The site on this BFN domain-containing protein from a Planctomycetota bacterium posed a mixed chemical problem. Its strands displayed aliphatic and aromatic side chains beside basic ones, and an adjoining loop offered exposed backbone, so a binder had to cover nonpolar surface while accommodating polar groups.

Target sequence: MERTEVRLSRLILVDNAEPQYLQLEEVAPTNERRKLTMVIGASEAEEIQRCMQKIDTPRPLTHELAFSLVQGLGGELREAVIHNLDEGTYFAQLYLEKAGENYAVDCRPSDAVALTLRGAAPIYVTEDVWSATANDD

Starting nanobody: EVQLVESGGGLVQTGGSLRLSCTASGSILDMIFMGWYRQVPGTQYELVAGIAGQGPKYYEDSVKGRFTISRDNAKNTLYLQMNSLKPEDTGMYYCAGIFETSDELSWGQGTQVTVSS

Computed backbone of the complex, before any changes:
């Protein structure tokens, strides 16, 4: 499946409002740089902000703990892929590796962004998703 | 700085319809996101409907099937068609948008929608 690497370009926080917004952009476009804007919840936005700013918390929060569990079992987060758009909702998968074995884990794009930032792993968008965003009227 | 001006609010009976309009002072082709928020005073602003980037549309669950968001790029205008209105749809409705040149939401002044029993 054809895909392009993206990175988090903007996290937009709106005071006293729901929801919040994130934007991803292509890392190395061959043509015009494509971008995705996604609607995310406030708690998801707060987690992504902590990852971007490398904020430590007194106790590990959920995403830090999830990442530590993978590492504690000898696994590695290899990449994430945003692979579907259905009625305004984006779907992602995390790809993990342990001892030569590969695992795919369903997740929200916001979780994929947070975990790939923590693990310095790449995140991708499939061409099917790009096409779906370009064809809406 | 892009300025947003709303119109179309008013008083309507349950089951009625209204169409809100929001005209931008600049091109909406460069928007990252544009949509309609509503608020009852003292509460959080709630996104009712929005358009992200080139076209994916978002609707809050309580309005799906009743409200339709659309845009006219030539007129730099965003619309919200509100059908089958209910008393719980009552509130101040704000047009808001995020444009390429800003990291903050630009807000209109709001238009009141009141749905009577």
């Amino acid at each position: 499946m054809e895909r392009t690497e993206v990175r988090l370009s903007r996290l937009i926080l709106v005071d006293n409002a729901e929801p919040q917004y994130l934007q991803l952009e292509e890392v190395a476009p061959t043509n015009e740089r494509r971008k995705l804007t996604m609607v995310i919840g406030a708690s998801e936005a707060e987690e992504i902000q902590r990852c971007m700013q490398k904020i430590d918390t007194p106790r590990p929060l959920t995403h830090e703990l999830a990442f530590s569990l993978v590492q504690g079992l000898g696994g590695e987060l290899r990449e994430a892929v945003i692979h579907n758009l259905d009625e305004g909702t984006y779907f992602a998968q995390l790809y993990l590796e342990k001892a030569g074995e590969n695992y795919a884990v369903d997740c929200r794009p916001s979780d994929a962004v947070a975990l790939t930032l923590r693990g310095a792993a790449p995140i991708y968008v499939t061409e099917d998703v790009w096409s779906a965003t370009a064809n809406d009227d | 700085e892009v300025q947003l001006v709303e119109s179309g609010g008013g008083l309507v009976q349950t089951g009625g319809s209204l169409r809100l309009s929001c005209t931008a002072s600049g091109s909406i082709l460069d928007m990252i996101f544009m949509g309609w928020y509503r608020q009852v005073p003292g509460t959080q602003y709630e996104l009712v409907a929005g358009i992200a980037g080139q076209g994916p549309k978002y609707y809050e669950d309580s309005v799906k099937g009743r409200f339709t968001i659309s845009r006219d790029n030539a007129k730099n205008t965003l619309y919200l068609q509100m059908n089958s209105l209910k008393p719980e749809d009552t509130g101040m409705y704000y047009c808001a948008g995020i444009f390429e040149t800003s990291d903050e939401l630009s807000w209109g002044q709001g238009t009141q929608v009141t749905v009577s029993s």

All structures and binding changes were predicted by computer, and none was measured. Numbering is sequential along each chain, with no antibody scheme.

In the starting model, the binder's framework residues Tyr45 and Leu47 made backbone hydrogen bonds to the target loop at Asn16 and Glu18. Binder Phe33, Tyr37 and Ile98 met target Tyr21, while Glu100 and Asp103 in CDR3 formed salt bridges with target Lys35 and Arg10, respectively.

## Variant 1

Benchmarked against the starting design, M31F+P56V+D103L ranked higher for predicted binding and became the parent. In CDR2, Val56 kept proline's contact with target Thr133 and added Leu85, a natural partner for a branched hydrocarbon. Leu103 traded the salt bridge for packing on target Arg10, and Phe33 gained target Thr37 and Val39. Position 31 made no steady contact before or after. Broader packing probably helped, although no mutation was isolated.

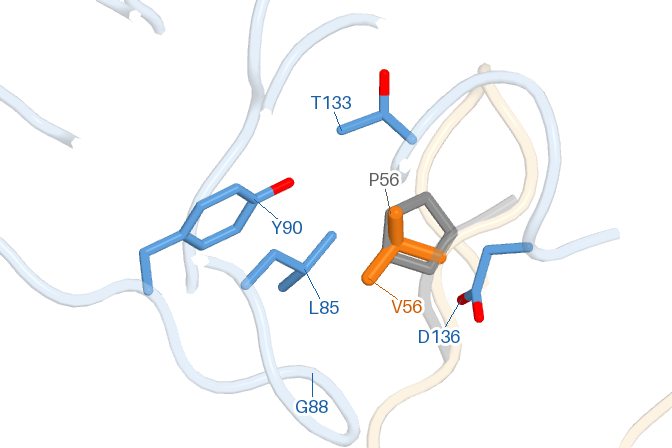
P56V, with the old side chain gray, the new one orange, and target residues including Leu85 and Thr133 blue. The close-ups each come from a single predicted structure, whose polar contacts are dashed; a bond that most other predictions lack is treated as absent in the text.

## Variant 2

For F33M+I98S+F99L+E100L, expected binding was far weaker than the parent's. The binder could not be placed reliably. The replaced residues had covered target Ile12 and Tyr21 and bonded to Arg10 and Lys35, so disturbing packing and charge pairing together may have been too much.

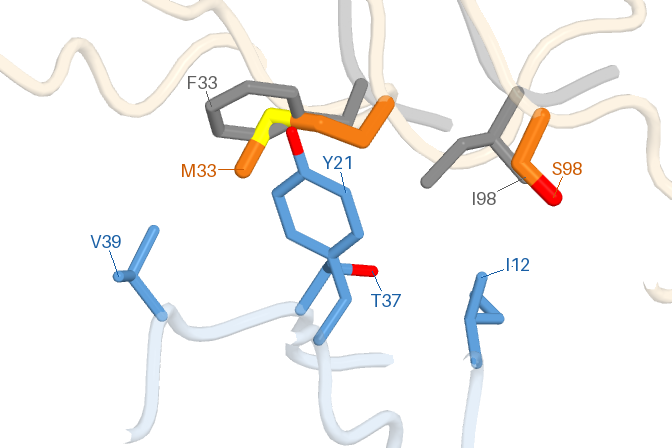
F33M+I98S with target Ile12, Tyr21, Thr37 and Val39.

## Variant 3

Swapping in L29S+F33I+Y58F+S102T left predicted binding about level, and the parent stayed. Ile33 held target Tyr21 but lost Thr37 and Val39. Phe58 still packed against target Val39, suggesting that tyrosine's hydroxyl was dispensable. Thr102 lost a backbone hydrogen bond to target Arg10, and position 29 remained out of contact. Added packing by binder Ile32 and Gln44 may have compensated.

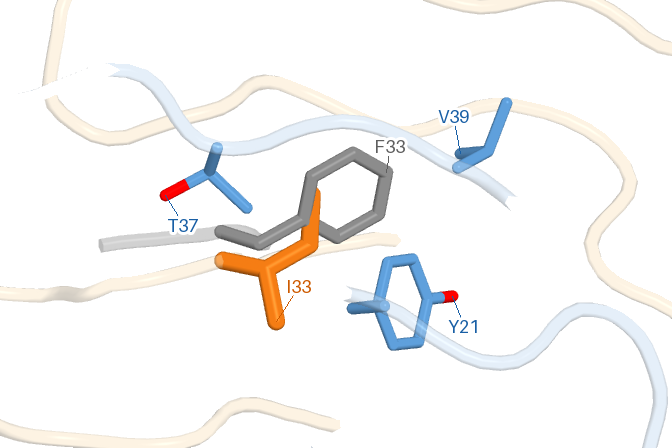
F33I with target Tyr21, Thr37 and Val39.

## Variant 4

Against the parent, F33N+V56A+Y58H ranked far lower for predicted binding. No dependable complex emerged. The original side chains had covered target Tyr21, Val39 and Leu85, and smaller or more polar replacements presumably suited that surface poorly.

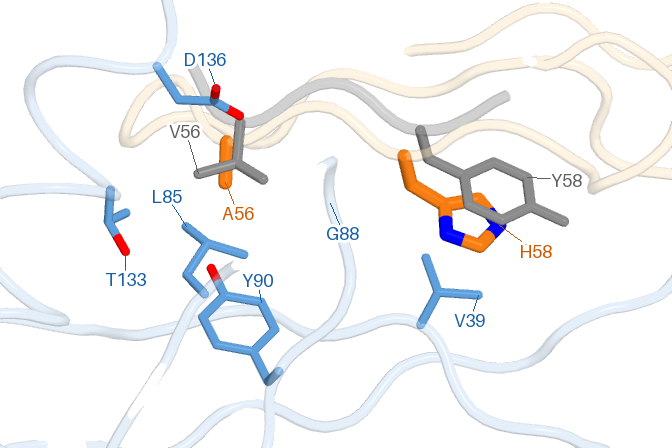
V56A+Y58H with target Val39, Leu85 and Thr133.

## Variant 5

For Y58F+F99Q+S102W, binding was expected to fall far below the parent's. Phe58 retained target Val39, but Gln99 and Trp102 both lost backbone hydrogen bonds to target Arg10, and Phe33 left target Thr37. Since Y58F had appeared in a neutral variant, the CDR3 mutations were the likelier cause, perhaps by reshaping the loop.

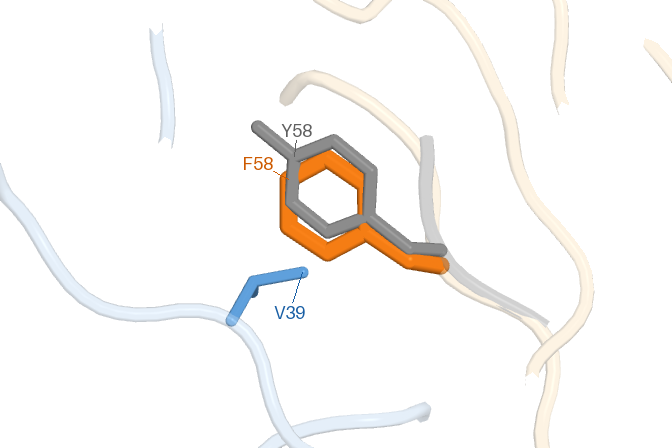
Y58F with target Val39.

## Variant 6

Introducing I32Q+F33L+F99S+L103R gave a far weaker predicted binder. Gln32 turned glancing contacts into hydrogen bonds with target Arg10 and Gln23. However, Leu33 kept only target Tyr21, Ser99 lost the backbone bond to Arg10, and Arg103 put a positive charge beside that same arginine. Repulsion plausibly contributed.

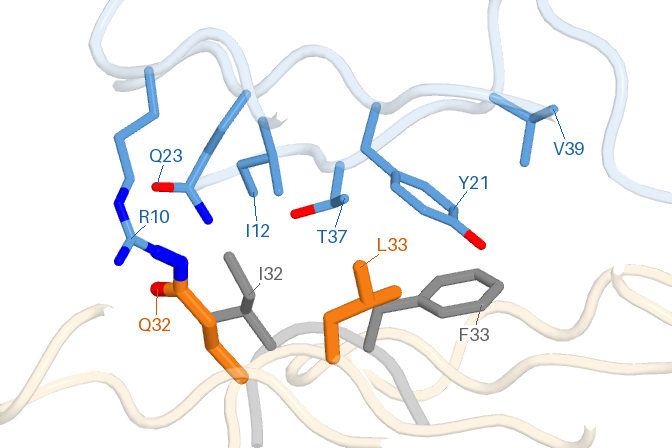
I32Q+F33L with target Arg10, Tyr21 and Gln23.

## Variant 7

Compared with the parent, I32L+I98V ranked lower for modelled binding. Leu32 packed on target Ile12, which isoleucine had only grazed. The shorter Val98 kept target Ile12 but lost Tyr21, and Phe33 lost target Thr37. Thinner packing across the strands may explain the drop, although variant 3 had tolerated both losses.

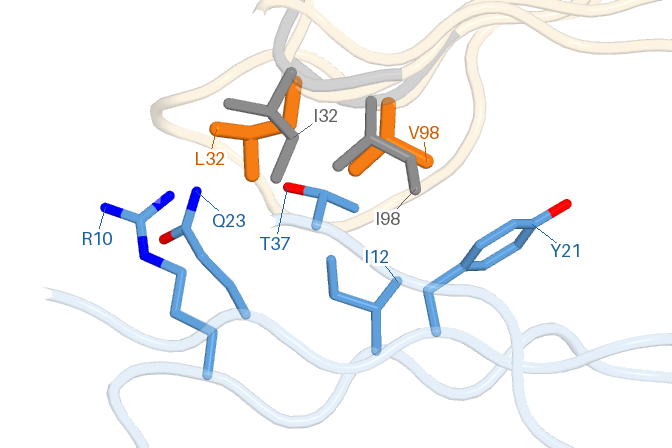
I32L+I98V with target Ile12, Tyr21 and Thr37.

## Variant 8

For Y58V+L105F, expected binding was on par with the parent, which was retained. Val58 only brushed target Val39, whereas Phe105 extended from target Val14 onto Ile12 and Tyr21. Binder Ile98 lost its own contact with that tyrosine, so the larger ring seemed to redistribute packing without a net gain.

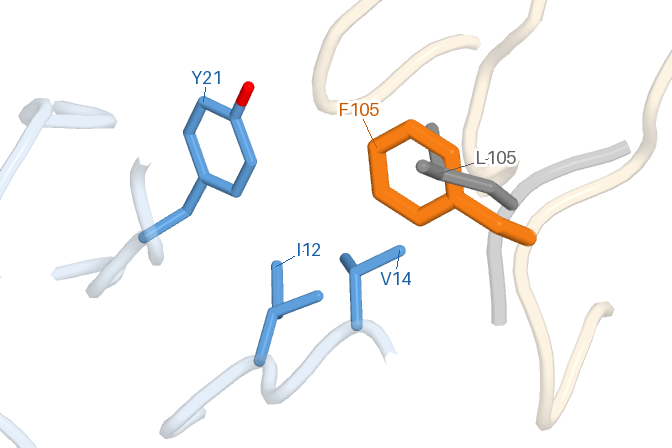
L105F with target Ile12, Val14 and Tyr21.

## Variant 9

With F33V+V56R+Y58F+I98N swapped in, the binder was predicted to be far weaker. Its placement was too uncertain to assign contacts. Shrinking Phe33 and making position 98 polar probably uncovered target Tyr21, while Arg56 brought charge to a position that had faced target Leu85.

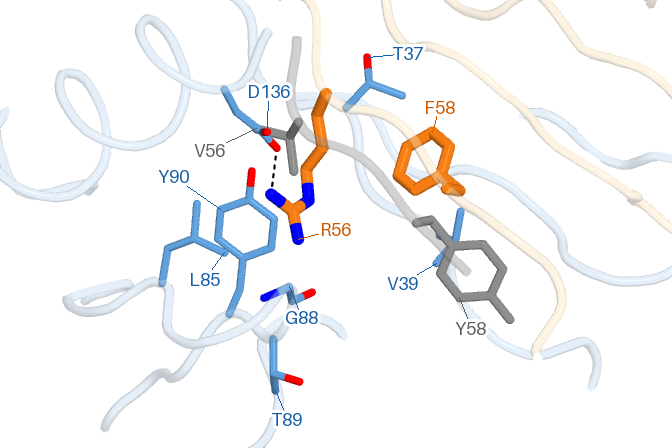
V56R+Y58F with target Val39, Leu85 and Tyr90.

## Variant 10

Benchmarked against the parent, I32F+G55A+S102F+L105V ranked far lower for computed binding. Light contacts became firmer, with Phe32 on target Arg10 and Gln23 and Ala55 on target Asn135 and Asp136, while Val105 kept target Val14. Yet Phe102 lost the backbone bond to target Arg10, Leu103 left that residue, and Phe33 lost target Thr37 and Val39. Added bulk near the arginine may have displaced neighboring contacts.

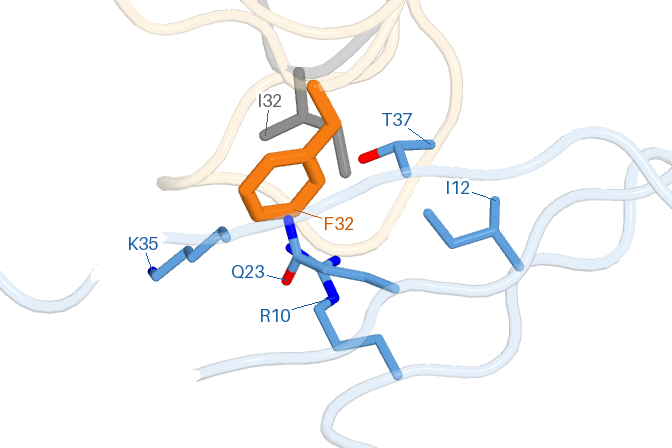
I32F with target Arg10, Ile12 and Gln23.

## Variant 11

For I28L+L105M, expected binding was stronger, and this variant became the parent. Flexible Met105 packed on target Val14 as leucine had, and position 28 stayed off the interface. Framework Gln44 gained target Ala17 and Glu18, but the contacts did not clearly explain the improvement.

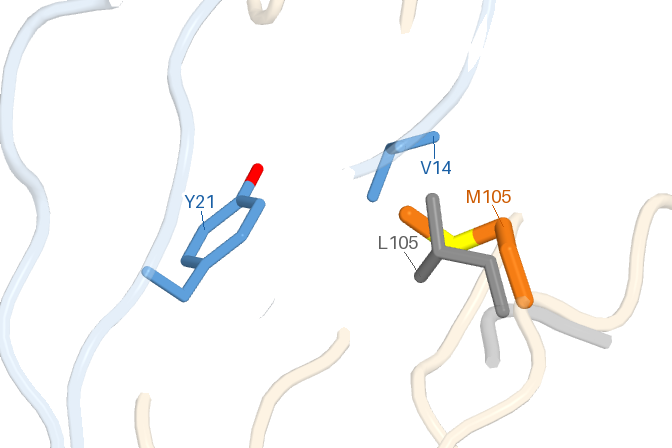
L105M with target Val14 and Tyr21.

## Variant 12

Swapping in L29S+M34I+L103N gave predicted binding much like the parent's, so the mutations were not kept. Leu103 had packed on target Arg10 and Ile12, whereas Asn103 merely grazed Ile12. A backbone bond from Ser102 to target Arg10 and packing of Met105 on target Tyr21 possibly offset this. Positions 29 and 34 had no stable contacts.

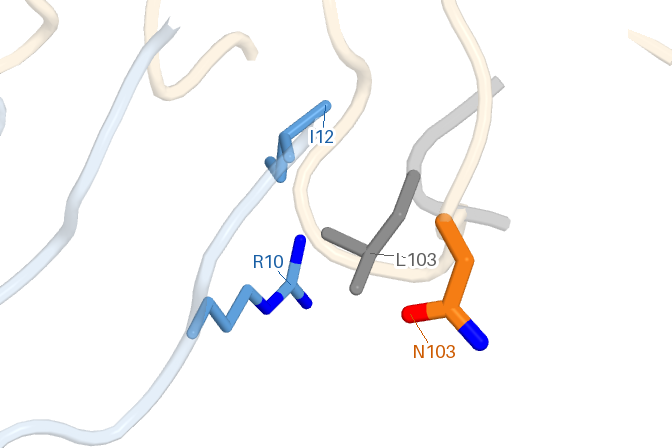
L103N with target Arg10 and Ile12.

## Variant 13

Against the parent, I32E+F33Y+A52R+I98F ranked far lower for predicted binding. The binder adopted a different pose. Tyr33 and Phe98 left target Tyr21 and, with Arg52, gathered around target Gln53, while Glu32 found no steady partner. The original interface probably could not accommodate the combined charge and bulk.

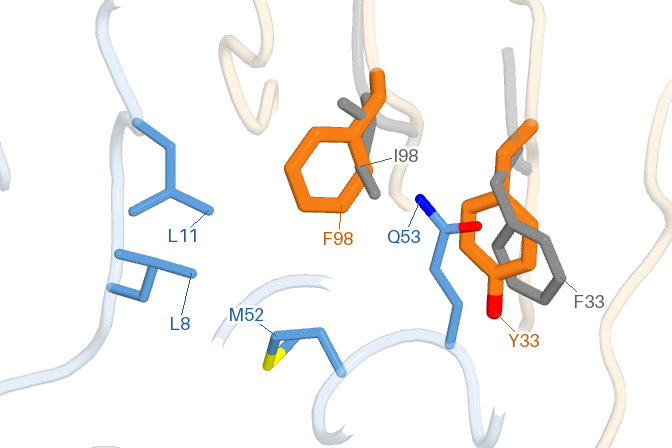
F33Y+I98F with target Met52 and Gln53, the old binder laid onto the new pose.

## Variant 14

For M34I+F99L+S102T+L103N, binding was expected to be stronger, making this the new parent. Asn103 packed on target Arg10 as leucine had and added a hydrogen bond, which suits an amide facing a guanidinium group. Leu99 now lightly touched that arginine, while positions 34 and 102 remained out of steady contact. Since M34I+L103N had brought no gain in variant 12, F99L or S102T may have helped position the amide.

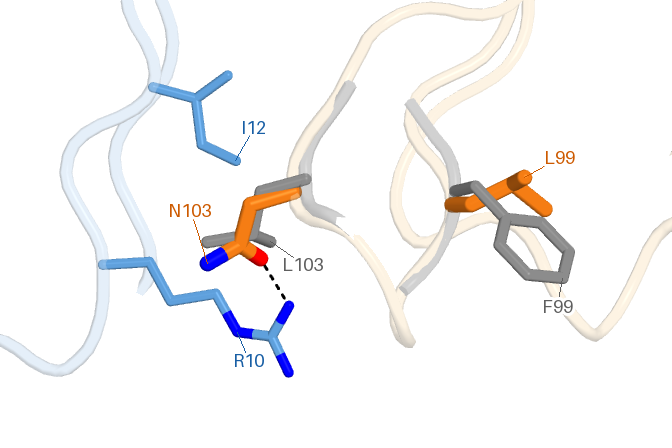
F99L+L103N with target Arg10 and Ile12.

## Variant 15

Introducing I32W+Q54T+G55Q produced a far weaker binder in the model. Trp32 spread from target Ile12 onto Arg10, Tyr21 and Thr37, and Gln55 bonded to the backbone of target Ala134. However, Thr54 lost glutamine's hydrogen bonds to target Tyr90 and the Thr37 backbone, and binder Phe33 and Val56 both lost packing. These losses apparently outweighed the new contacts.

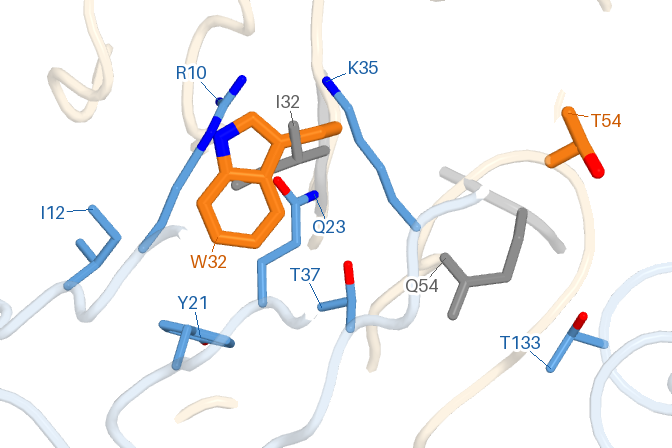
I32W+Q54T with target Arg10, Ile12, Tyr21, Thr37 and Thr133.

## Variant 16

Relative to the parent, Q54L+Y58T ranked lower for predicted binding. Leucine's side chain could not reproduce Gln54's hydrogen bonds to target Thr37 and Tyr90, and Thr58 scarcely reached target Val39. Because variant 8 had tolerated a small residue at 58, albeit alongside L105F, Q54L was the likelier cause.

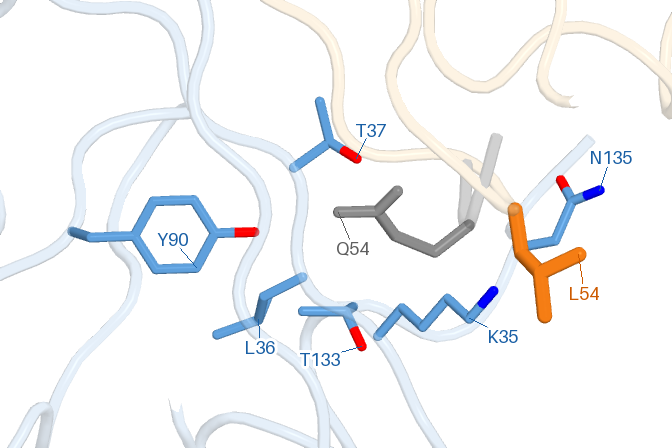
Q54L with target Thr37, Tyr90 and Thr133.

## What the predictions favor

The best design was variant 14, which ranked far above the start for predicted binding and had a confidently modelled interface. It carried I28L+M31F+M34I+P56V+F99L+S102T+D103N+L105M.

Final sequence: EVQLVESGGGLVQTGGSLRLSCTASGSLLDFIFIGWYRQVPGTQYELVAGIAGQGVKYYEDSVKGRFTISRDNAKNTLYLQMNSLKPEDTGMYYCAGILETTNEMSWGQGTQVTVSS

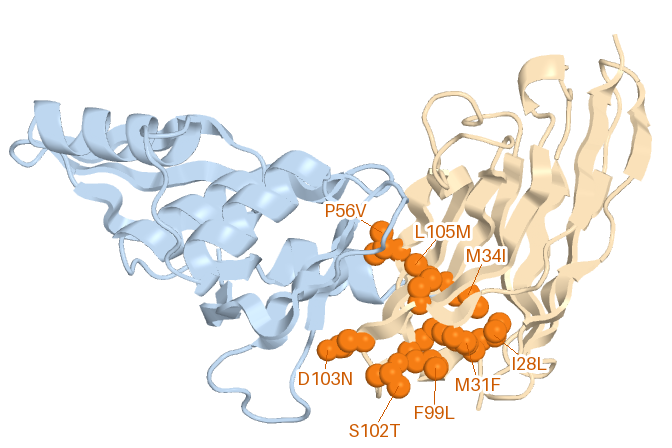
The final complex, with the target pale blue, the binder pale orange, and side chains that differ from the start as orange spheres.

The predictions favor a nonpolar center, with binder Phe33 and Ile98 covering target Tyr21 and its neighbors, flanked by Val56 on target Leu85, Tyr58 on target Val39 and Met105 on target Val14. Isoleucine at 33, phenylalanine or valine at 58, and phenylalanine at 105 were tolerated in some combinations.

Around that center, they favor matched polar groups: binder Gln54 for target Thr37 and Tyr90, Glu100 for target Arg10 and Lys35, and Asn103, alongside Leu99 and Thr102, for target Arg10. The framework hydrogen bonds from Tyr37, Tyr45 and Leu47 persisted in the final design, but those residues were never varied.

The predictions argue against small or polar replacements at binder positions 33 and 98, aromatic bulk at 32 and 102, positive charge at 103, and loss of Gln54. Every variant combined mutations, so these preferences remain inferences.